Researcher: The target is an FkbM family methyltransferase from the Terrabacteria group, and the chain shown may be only one domain of it. Its sequence is: MMFQLLKRLMEQREDQVNFFDIGANIGWYTLNLAKTFEKVKFFAFEPIPMTFEKLKANVELNQVNVNLHNFGFSNQEQELTFYYYPEGSGNASAANLSESDNVKTIPCYVKKLDDFIAEKSLSVDFIKCDVEGAELFVYQGGIESIQKNQPIIFTEMLRKWSAKFNYNPNEIIDLLFGLGYRCFIAKADQLVEFFRMDDNTIETNFFFLHSDNHSALIESLALKV
The binder is a 63-residue miniprotein, which starts as: MSRLDGNKLILIVDGEELADPDFLADIFEIFIEGIDDDRSRVRIEIEPEKLDDNQYILTLILV

Computed backbone of the complex, before any changes:
């Protein structure tokens, strides 16, 4: 679905398409897309220094052009203390998810998406966001940019992770619906409309398309009921 | 490029990532989605190679 959406977005546009990978981790989304979409400008953001070093190495190994940033996004500019486990550290977080005495801390930096876009005089056309439960705060810090640029948004929403930050993932849905978005899940080559998370929701990854800016994409890809 | 640039993905991963089937499934899903091949059957080779103490090179190759 991501490849289909990005391909169709480029076919509809003559100007530069910008893709933001927020919480890029070791880079598997950006690396796969950048190999196919050489004309798309990729921006990858990873706040955790050790993970960022792997991301940078993976970009070099795959010989792709990606704008790399060792910071994340939130609803305010700040320095965060991240907690990680040295002997198995794929799971650093801004919340202490382990009660182990063997947890180490590392300073990480976050900005507002709106401040970054304004400072760099950028636009954004596609956002992937997977920041392990902090997604609501990313969108809160990017409301002006999302309202102006109306990007496609691919986001993780998981009740288990958002609960650790004291919010319900339906707050993400409500925020983006208020900005003119519709929510979808991918099933095969089709988008199935999604309205609200409940205790029976098994899906973790969601596509938000703007009702006006992406109306042609919705008409062509969404399952008609 | 040999089989085109889209046919190969190289990732430095740690031992926990390599042992995590959910992490690997996410990598494979996006790699498979990027395959622009009309063949009735697609084959992916996966070659983990130890780099150092807790680092591995994971190579995915479309064959």
């Amino acid at each position: 679905m991501m490849f289909q959406l990005l391909k169709r977005l480029m076919e509809q546009r003559e100007d530069q398409v910008n893709f933001f990978d927020i919480g890029a981790n070791i880079g598997w989304y950006t690396l796969n897309l950048a190999k196919t979409f050489e004309k798309v400008k990729f921006f990858a953001f990873e706040p955790i220094p050790m993970t960022f070093e792997k991301l940078k190495a993976n970009v070099e190994l795959n010989q792709v052009n990606v704008n790399l940033h060792n910071f994340g996004f939130s609803n305010q500019e700040q320095e965060l203390t991240f907690y990680y486990y040295p002997e198995g550290s794929g799971n650093a977080s801004a919340a202490n998810l382990s009660e182990s005495d063997n947890v180490k801390t590392i300073p990480c930096y976050v900005k507002k998406l709106d401040d970054f876009i304004a400072e760099k005089s950028l636009s954004v056309d596609f956002i992937k966001c997977d920041v392990e439960g902090a997604e609501l705060f990313v969108y809160q810090g990017g409301i002006e940019s999302i309202q102006k640029n109306q990007p496609i948004i691919f986001t993780e929403m998981l009740r288990k992770w958002s609960a650790k930050f004291n919010y319900n993932p339906n707050e993400i849905i409500d925020l983006l619906f208020g900005l003119g978005y519709r929510c979808f899940i991918a099933k095969a080559d089709q988008l199935v409309e999604f309205f609200r998370m409940d205790d029976n929701t098994i899906e973790t990854n969601f596509f938000f398309l703007h009702s006006d800016n992406h109306s042609a994409l919705i008409e062509s890809l969404a399952l008609k009921v | 490029m040999s089989r085109l640039d889209g046919n190969k993905l190289i990732l430095i991963v740690d031992g926990e990532e390599l042992a995590d089937p959910d992490f690997l499934a996410d990598i494979f899903e996006i790699f498979i989605e990027g395959i622009d091949d009309d063949r009735s059957r697609v084959r992916i080779e996966i070659e983990p190679e130890k780099l150092d103490d807790n680092q591995y090179i994971l190579t995915l190759i479309l064959v």
How does this starting design sit on the target?

Modeller: Two parts of the binder do most of the work. Its first strand lies along target residues K35, N58, L61 and N62: the backbones of binder K8, I10 and I12 hydrogen-bond there, while the side chains of L9, I10, L11 and I12 pack on L31, L61, N58 and K54. Just beyond, binder D14 and E17 form salt bridges with the target's K54. The second helix covers a greasier patch, with F23 and I27 against W28, and I30 against F3, Y29 and N32. At its end, the side chain of binder E33 hydrogen-bonds to the backbone of target M1, M2 and F3.

Researcher: How firm is any of this?

Modeller: The structures are modelled, and every verdict on binding comes from a computed judgement of the interface; nothing here is measured.

Researcher: Take the strand first. What happens with L9Q + L11T?

Modeller: In the reference, binder L9 packs on the target's L31 and L11 on its N58. The pair is predicted to be strongly deleterious, so the starting design remains the reference. The model no longer places the binder with confidence, so there are no new contacts to trust. A likely reason is that both changes put polar side chains where greasy ones were, though the two can't be separated.

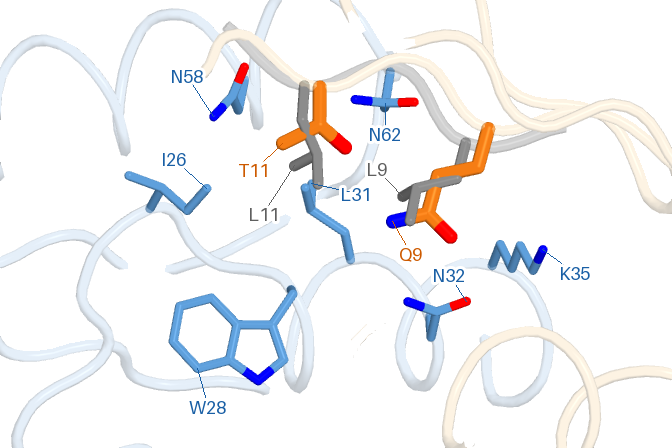
Close-up of L9Q + L11T near target residues L31 and N58, with the old side chains in gray, the new ones orange and the target's residues blue. These views use one predicted model apiece and draw its polar contacts as dashes; the text goes by what most predictions agree on, which may be fewer bonds.

Researcher: Now the second helix. What does I30F do?

Modeller: Binder I30 packs on target F3, Y29 and N32. With phenylalanine there, the design is more likely to bind, by the model, and it becomes the reference. F30 keeps those three neighbours and adds M2 and L33, while E33 loses its packing on M1. The larger aromatic ring probably covers more of this nonpolar patch.

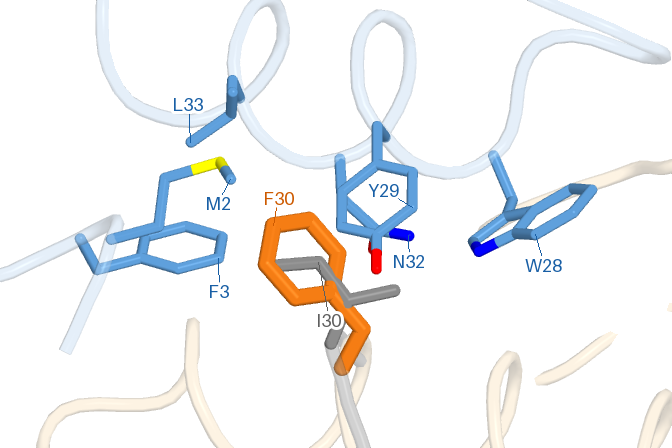
Close-up of I30F beside target residues M2, F3, Y29, N32 and L33.

Researcher: Next come two acids together, E17Y + E33D.

Modeller: Binder E17 has its salt bridge with target K54 and also hydrogen-bonds to S89. E33 holds the backbone of M1, M2 and F3 and packs on F3. The predicted effect is strongly negative, and the reference stands. Y17 has only a faint contact with N25, and D33 still packs on F3 but loses the hydrogen bonds. Tyrosine has no charge to offer K54, and aspartate is shorter than glutamate; either loss could matter.

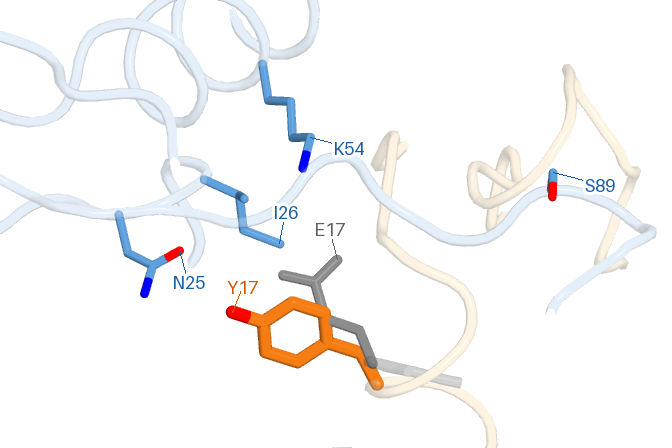
Close-up of E17Y near target residues N25, I26, K54 and S89.

Researcher: What about two small residues, R3G + G34A?

Modeller: Both old residues sit at the margin: binder R3 grazes the target's T36, and G34 grazes F3. This design is less likely to bind, by the model, so it is set aside. G3 has no lasting contact, whereas A34 now packs on F3. The loss of a positively charged side chain at position 3 may count, but the contacts don't settle it.

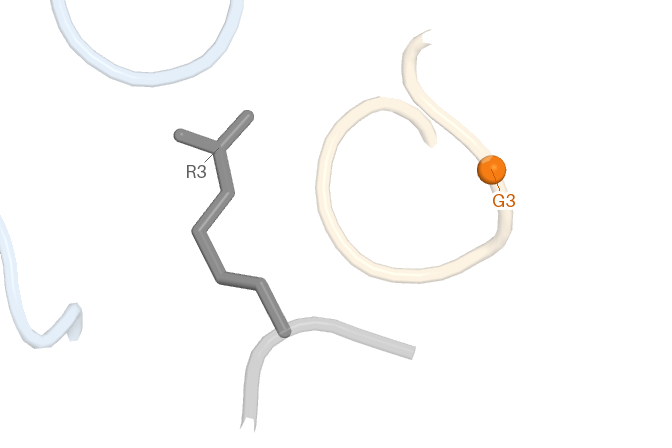
Close-up of R3G, with the old binder laid onto the new pose and no target residue close enough to be drawn.

Researcher: Then arginine at two places, E16R + F30R?

Modeller: Binder E16 lies at the edge, near target P86, E87 and S89. F30 packs on M2, F3, Y29, N32 and L33. The pair is predicted to be deleterious, and F30 stays in the reference. R30 keeps Y29 and N32 and gains W28, but leaves M2, F3 and L33; R16 makes only slight contact with E87 and N91. Binder D26 even gains hydrogen bonds to W28 and Y29. A charged side chain probably suits the greasy patch less well than an aromatic ring, although E16R may contribute.

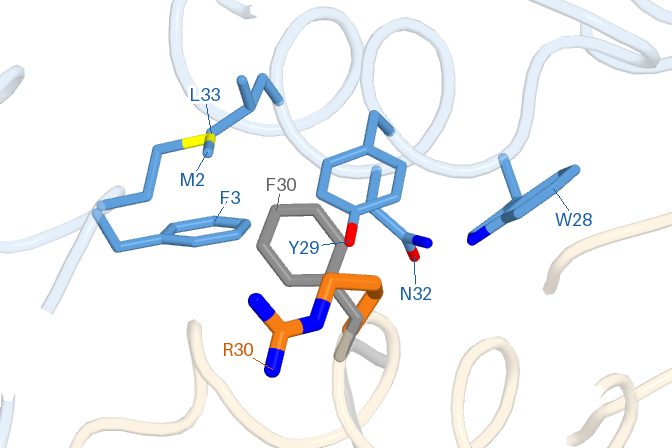
Close-up of F30R with target residues M2, F3, W28, Y29, N32 and L33.

Researcher: Back to the strand, with M1N + I12Q.

Modeller: Binder M1 has no steady contact. I12 packs on the target's L61, and its backbone hydrogen-bonds to N58. The predicted effect is negative, and the reference is unchanged. Q12 keeps the backbone bond but no longer packs on L61. The likely cost is a polar side chain facing a nonpolar one, with M1N not excluded.

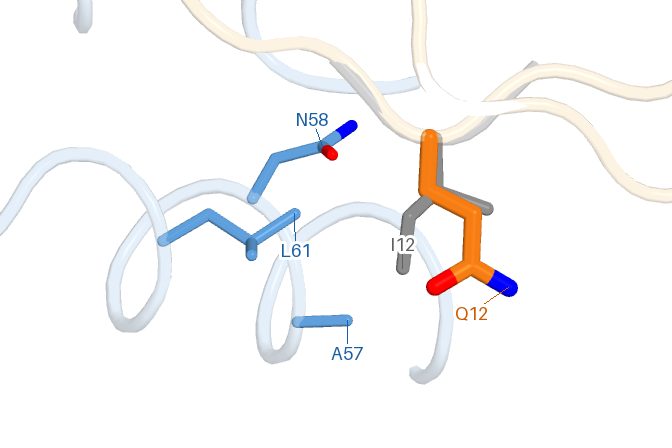
Close-up of I12Q near target residues A57, N58 and L61.

Researcher: Does I10F + E33G fare any differently?

Modeller: Binder I10 packs on target L61 and bonds through its backbone to N62, while E33 makes its hydrogen bonds to M1, M2 and F3. By the model, this design is far less likely to bind, and it goes no further. F10 keeps both of its contacts and adds packing on N62. Nearby, L4 gains K35 and I12 gains A57, but L11 loses N58. G33 touches nothing steadily. Glycine has no side chain to replace glutamate's hydrogen bonds, which is the clearest loss, though I10F could also hurt.

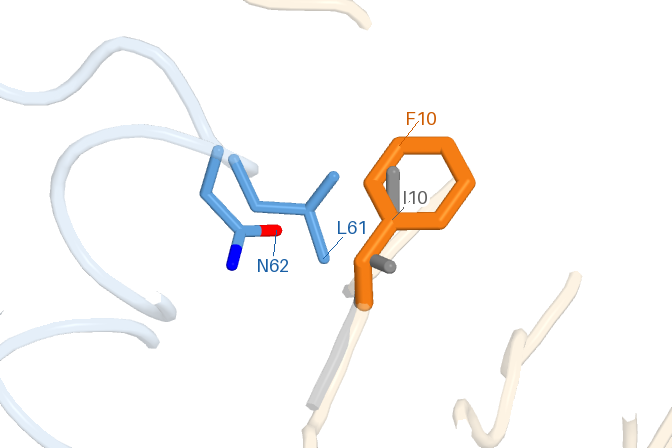
Close-up of I10F beside target residues L61 and N62.

Researcher: And D14S + I27M?

Modeller: Binder D14 pairs with target K54 and hydrogen-bonds to S89; I27 packs on W28. Together the changes are predicted to be highly deleterious, and the reference holds. S14 only grazes K54, while M27 still packs on W28 and L9 gains packing on K35. Serine is uncharged, so the lost salt bridge is the likeliest cause, without clearing I27M.

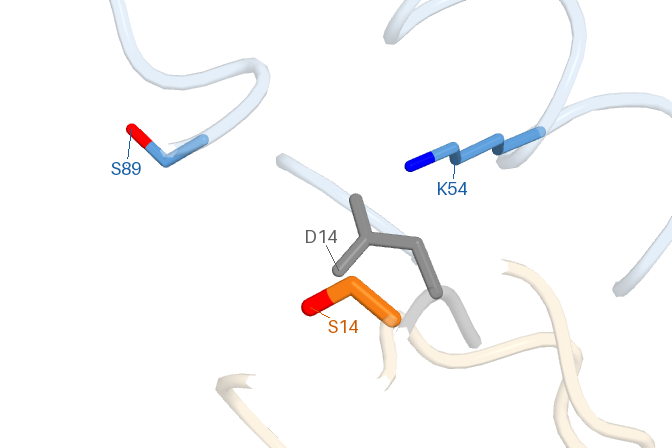
Close-up of D14S near target residues K54 and S89.

Researcher: Could a still larger ring work at position 30? Consider G6Y + F30W.

Modeller: Binder G6 has no steady contact, and F30 fills the patch around target F3 and Y29. The predicted effect is negative, and large; F30 remains. Yet W30 keeps every old neighbour, adds W28, and gains hydrogen bonds to W28, Y29 and N32. Y6 only brushes K35. The contacts don't explain this result, and the fault could lie with either change.

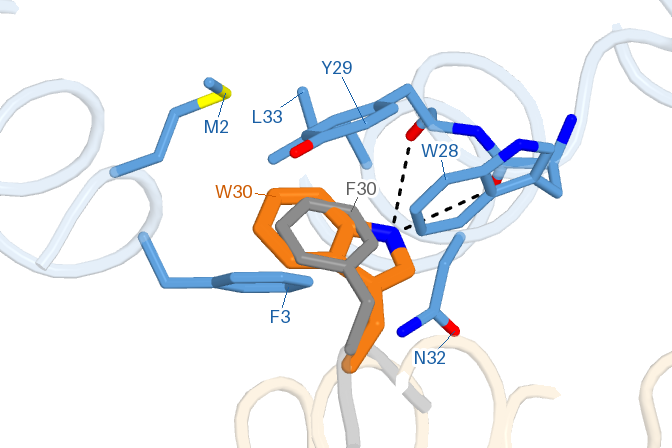
Close-up of F30W with target residues M2, F3, W28, Y29, N32 and L33.

Researcher: Position 6 again, with G6W + F31D?

Modeller: Binder G6 is still without a steady contact, and F31 only skims the target's N32. The design is much less likely to bind, by the model, and is dropped. The binder's placement is too uncertain for new contacts to be read. One change adds bulk in a loop and the other swaps an aromatic ring for a charge; either might be to blame.

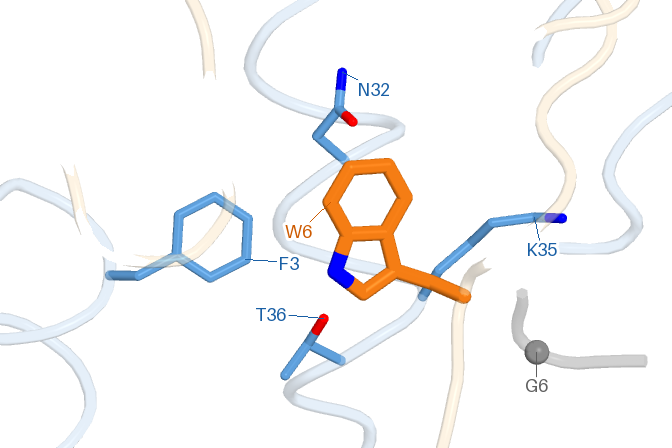
Close-up of G6W near target residues F3, N32, K35 and T36.

Researcher: K8R + G34A looks milder, since K8R keeps the charge.

Modeller: Binder K8 bonds through its backbone to target K35, and G34 lies loosely by F3. Even so, the pair is predicted to be severely deleterious, and the reference doesn't move. R8 keeps the backbone bond and A34 packs on F3, so the contacts give no reason for the drop. G34A has now appeared in two losing pairs, which is suggestive but not proof against it.

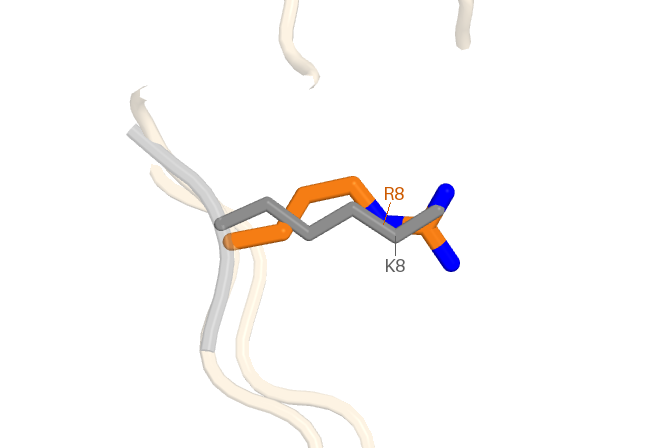
Close-up of K8R, with no target residue close enough to be drawn.

Researcher: Here is a single change, L4A.

Modeller: Binder L4 has no steady contact with the target. The change is predicted to be neutral, and the reference stays as it is. A4 has no steady contact either, which fits a side chain that contributes little to the interface.

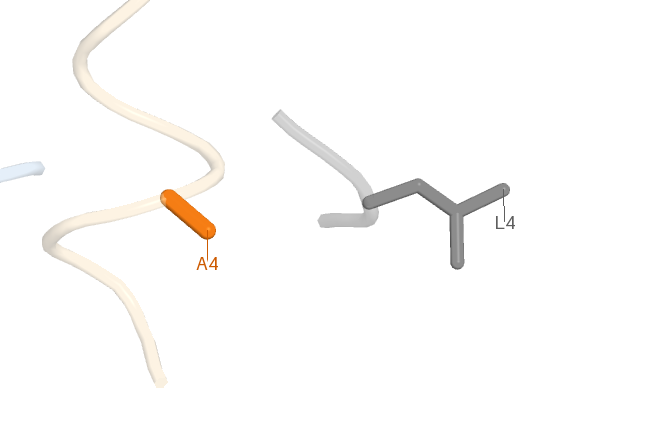
Close-up of L4A, with the old binder laid onto the new pose and no target residue close enough to be drawn.

Researcher: What does R3K + E17A show?

Modeller: Binder R3 grazes target T36, and E17 holds K54 and S89. This design is less likely to bind, by the model, so E17 is kept. Neither K3 nor A17 has a steady contact. Alanine can't replace the charge that meets K54, the probable main loss, though R3K might add to it.

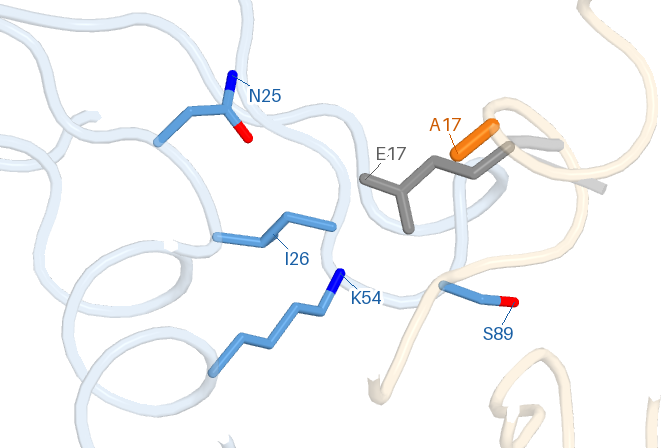
Close-up of E17A near target residues N25, I26, K54 and S89.

Researcher: Next, V13M + D37R.

Modeller: Binder V13 only just reaches the target's I26, and D37 has no steady contact. The predicted effect is positive, and this design becomes the reference. M13 now packs on I26, while R37 touches nothing steadily. Methionine's longer nonpolar side chain plausibly accounts for the gain, but a part for D37R can't be ruled out.

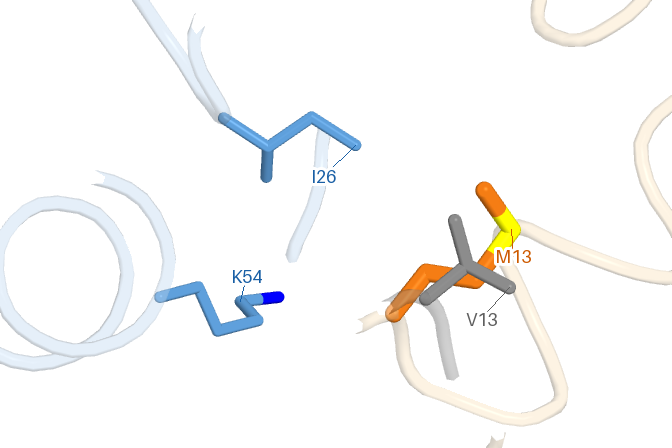
Close-up of V13M beside target residues I26 and K54.

Researcher: With that in place, how does L9F + D26N do?

Modeller: Binder L9 packs on target L31, and D26 lies lightly against W28. The pair is predicted to be strongly deleterious, so the reference keeps L9 and D26. F9 reaches W28, L31 and N32, and N26 sits much as D26 did, but E33 loses its hydrogen bond to the backbone of F3. The larger ring may disturb the fit elsewhere; the pairing leaves that uncertain.

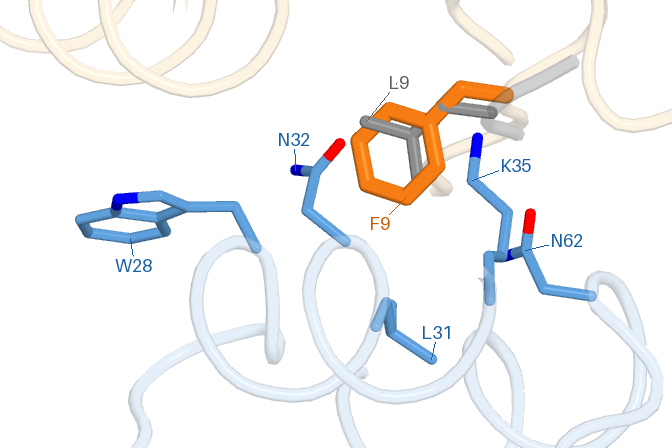
Close-up of L9F with target residues W28, L31, N32, K35 and N62.

Researcher: And F23Y, on its own?

Modeller: Binder F23 packs on target I26 and W28. The model sees practically no difference, and F23 stays. Y23 keeps I26, loses W28 and gains a hydrogen bond to N25. Around it, D26 and L11 now pack on W28, and L11 leaves N58. The gain in polar contact probably offsets the lost packing.

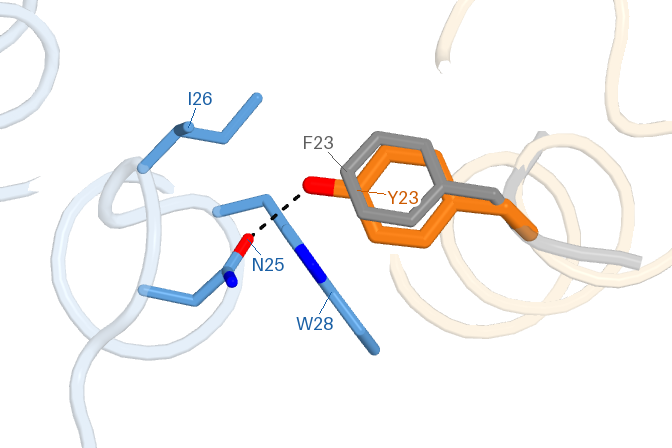
Close-up of F23Y near target residues N25, I26 and W28.

Researcher: L4A returns, now as L4A + G6P.

Modeller: Binder L4 has no steady contact, and G6 just grazes target K35. The pair is predicted to be beneficial and becomes the reference. A4 lies lightly near K35, N62, Q63 and V64, and P6 touches K35 no more than G6 did. Since L4A alone is neutral in an earlier reference, G6P is the likelier source. Proline is stiffer than glycine and may steady the loop, but the contacts don't show it.

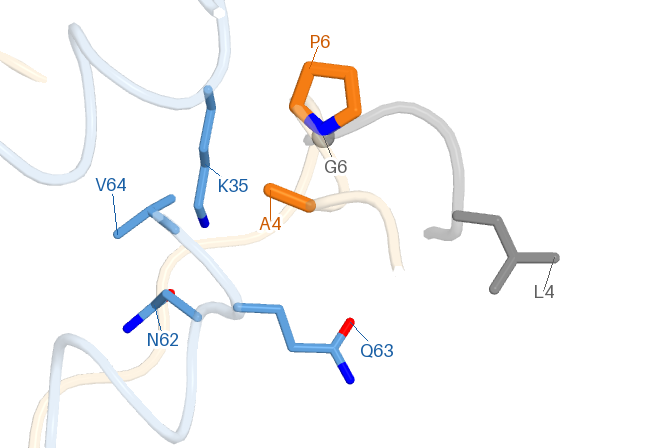
Close-up of L4A + G6P, with the old binder laid onto the new pose, near target residues K35, N62, Q63 and V64.

Researcher: Which design is the best overall?

Modeller: This last one, which carries I30F, V13M, D37R, L4A and G6P, and is predicted to be far better than the start. Its sequence is: MSRADPNKLILIMDGEELADPDFLADIFEFFIEGIDRDRSRVRIEIEPEKLDDNQYILTLILV

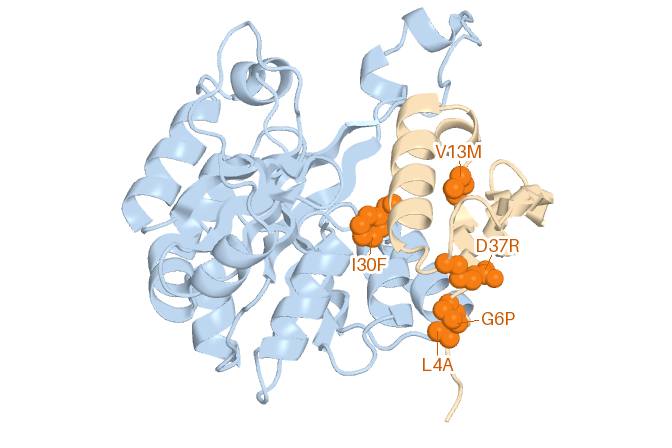
The whole final complex, with the target pale blue, the binder pale orange and the side chains that differ from the start shown as orange spheres.

Researcher: So what does this target want from a binder?

Modeller: On the strand, the predictions favor nonpolar side chains: leucine at 9 and 11, isoleucine at 10 and 12, and methionine at 13 to meet target I26. Polar swaps at 9, 11 and 12 appear only in losing designs, and so does phenylalanine at 9 or 10, always alongside other changes. Near target K54, the predictions favor acids at 14 and 17; every design that removes one loses, again in company.

On the second helix, position 30 favors phenylalanine over isoleucine, the one clean comparison there. Arginine and tryptophan both lose in pairs, so extra contacts alone are no guarantee. Position 23 accepts phenylalanine or tyrosine, and 27 is best left as isoleucine, which packs on W28. Position 33 favors glutamate, whose side chain reaches the backbone of the target's first residues; aspartate and glycine both lose those bonds.

In the loop, avoid large aromatics at position 6, where proline looks promising, and expect little from the side chain at 4. The doubts about G34A and K8R remain open until each is tried alone.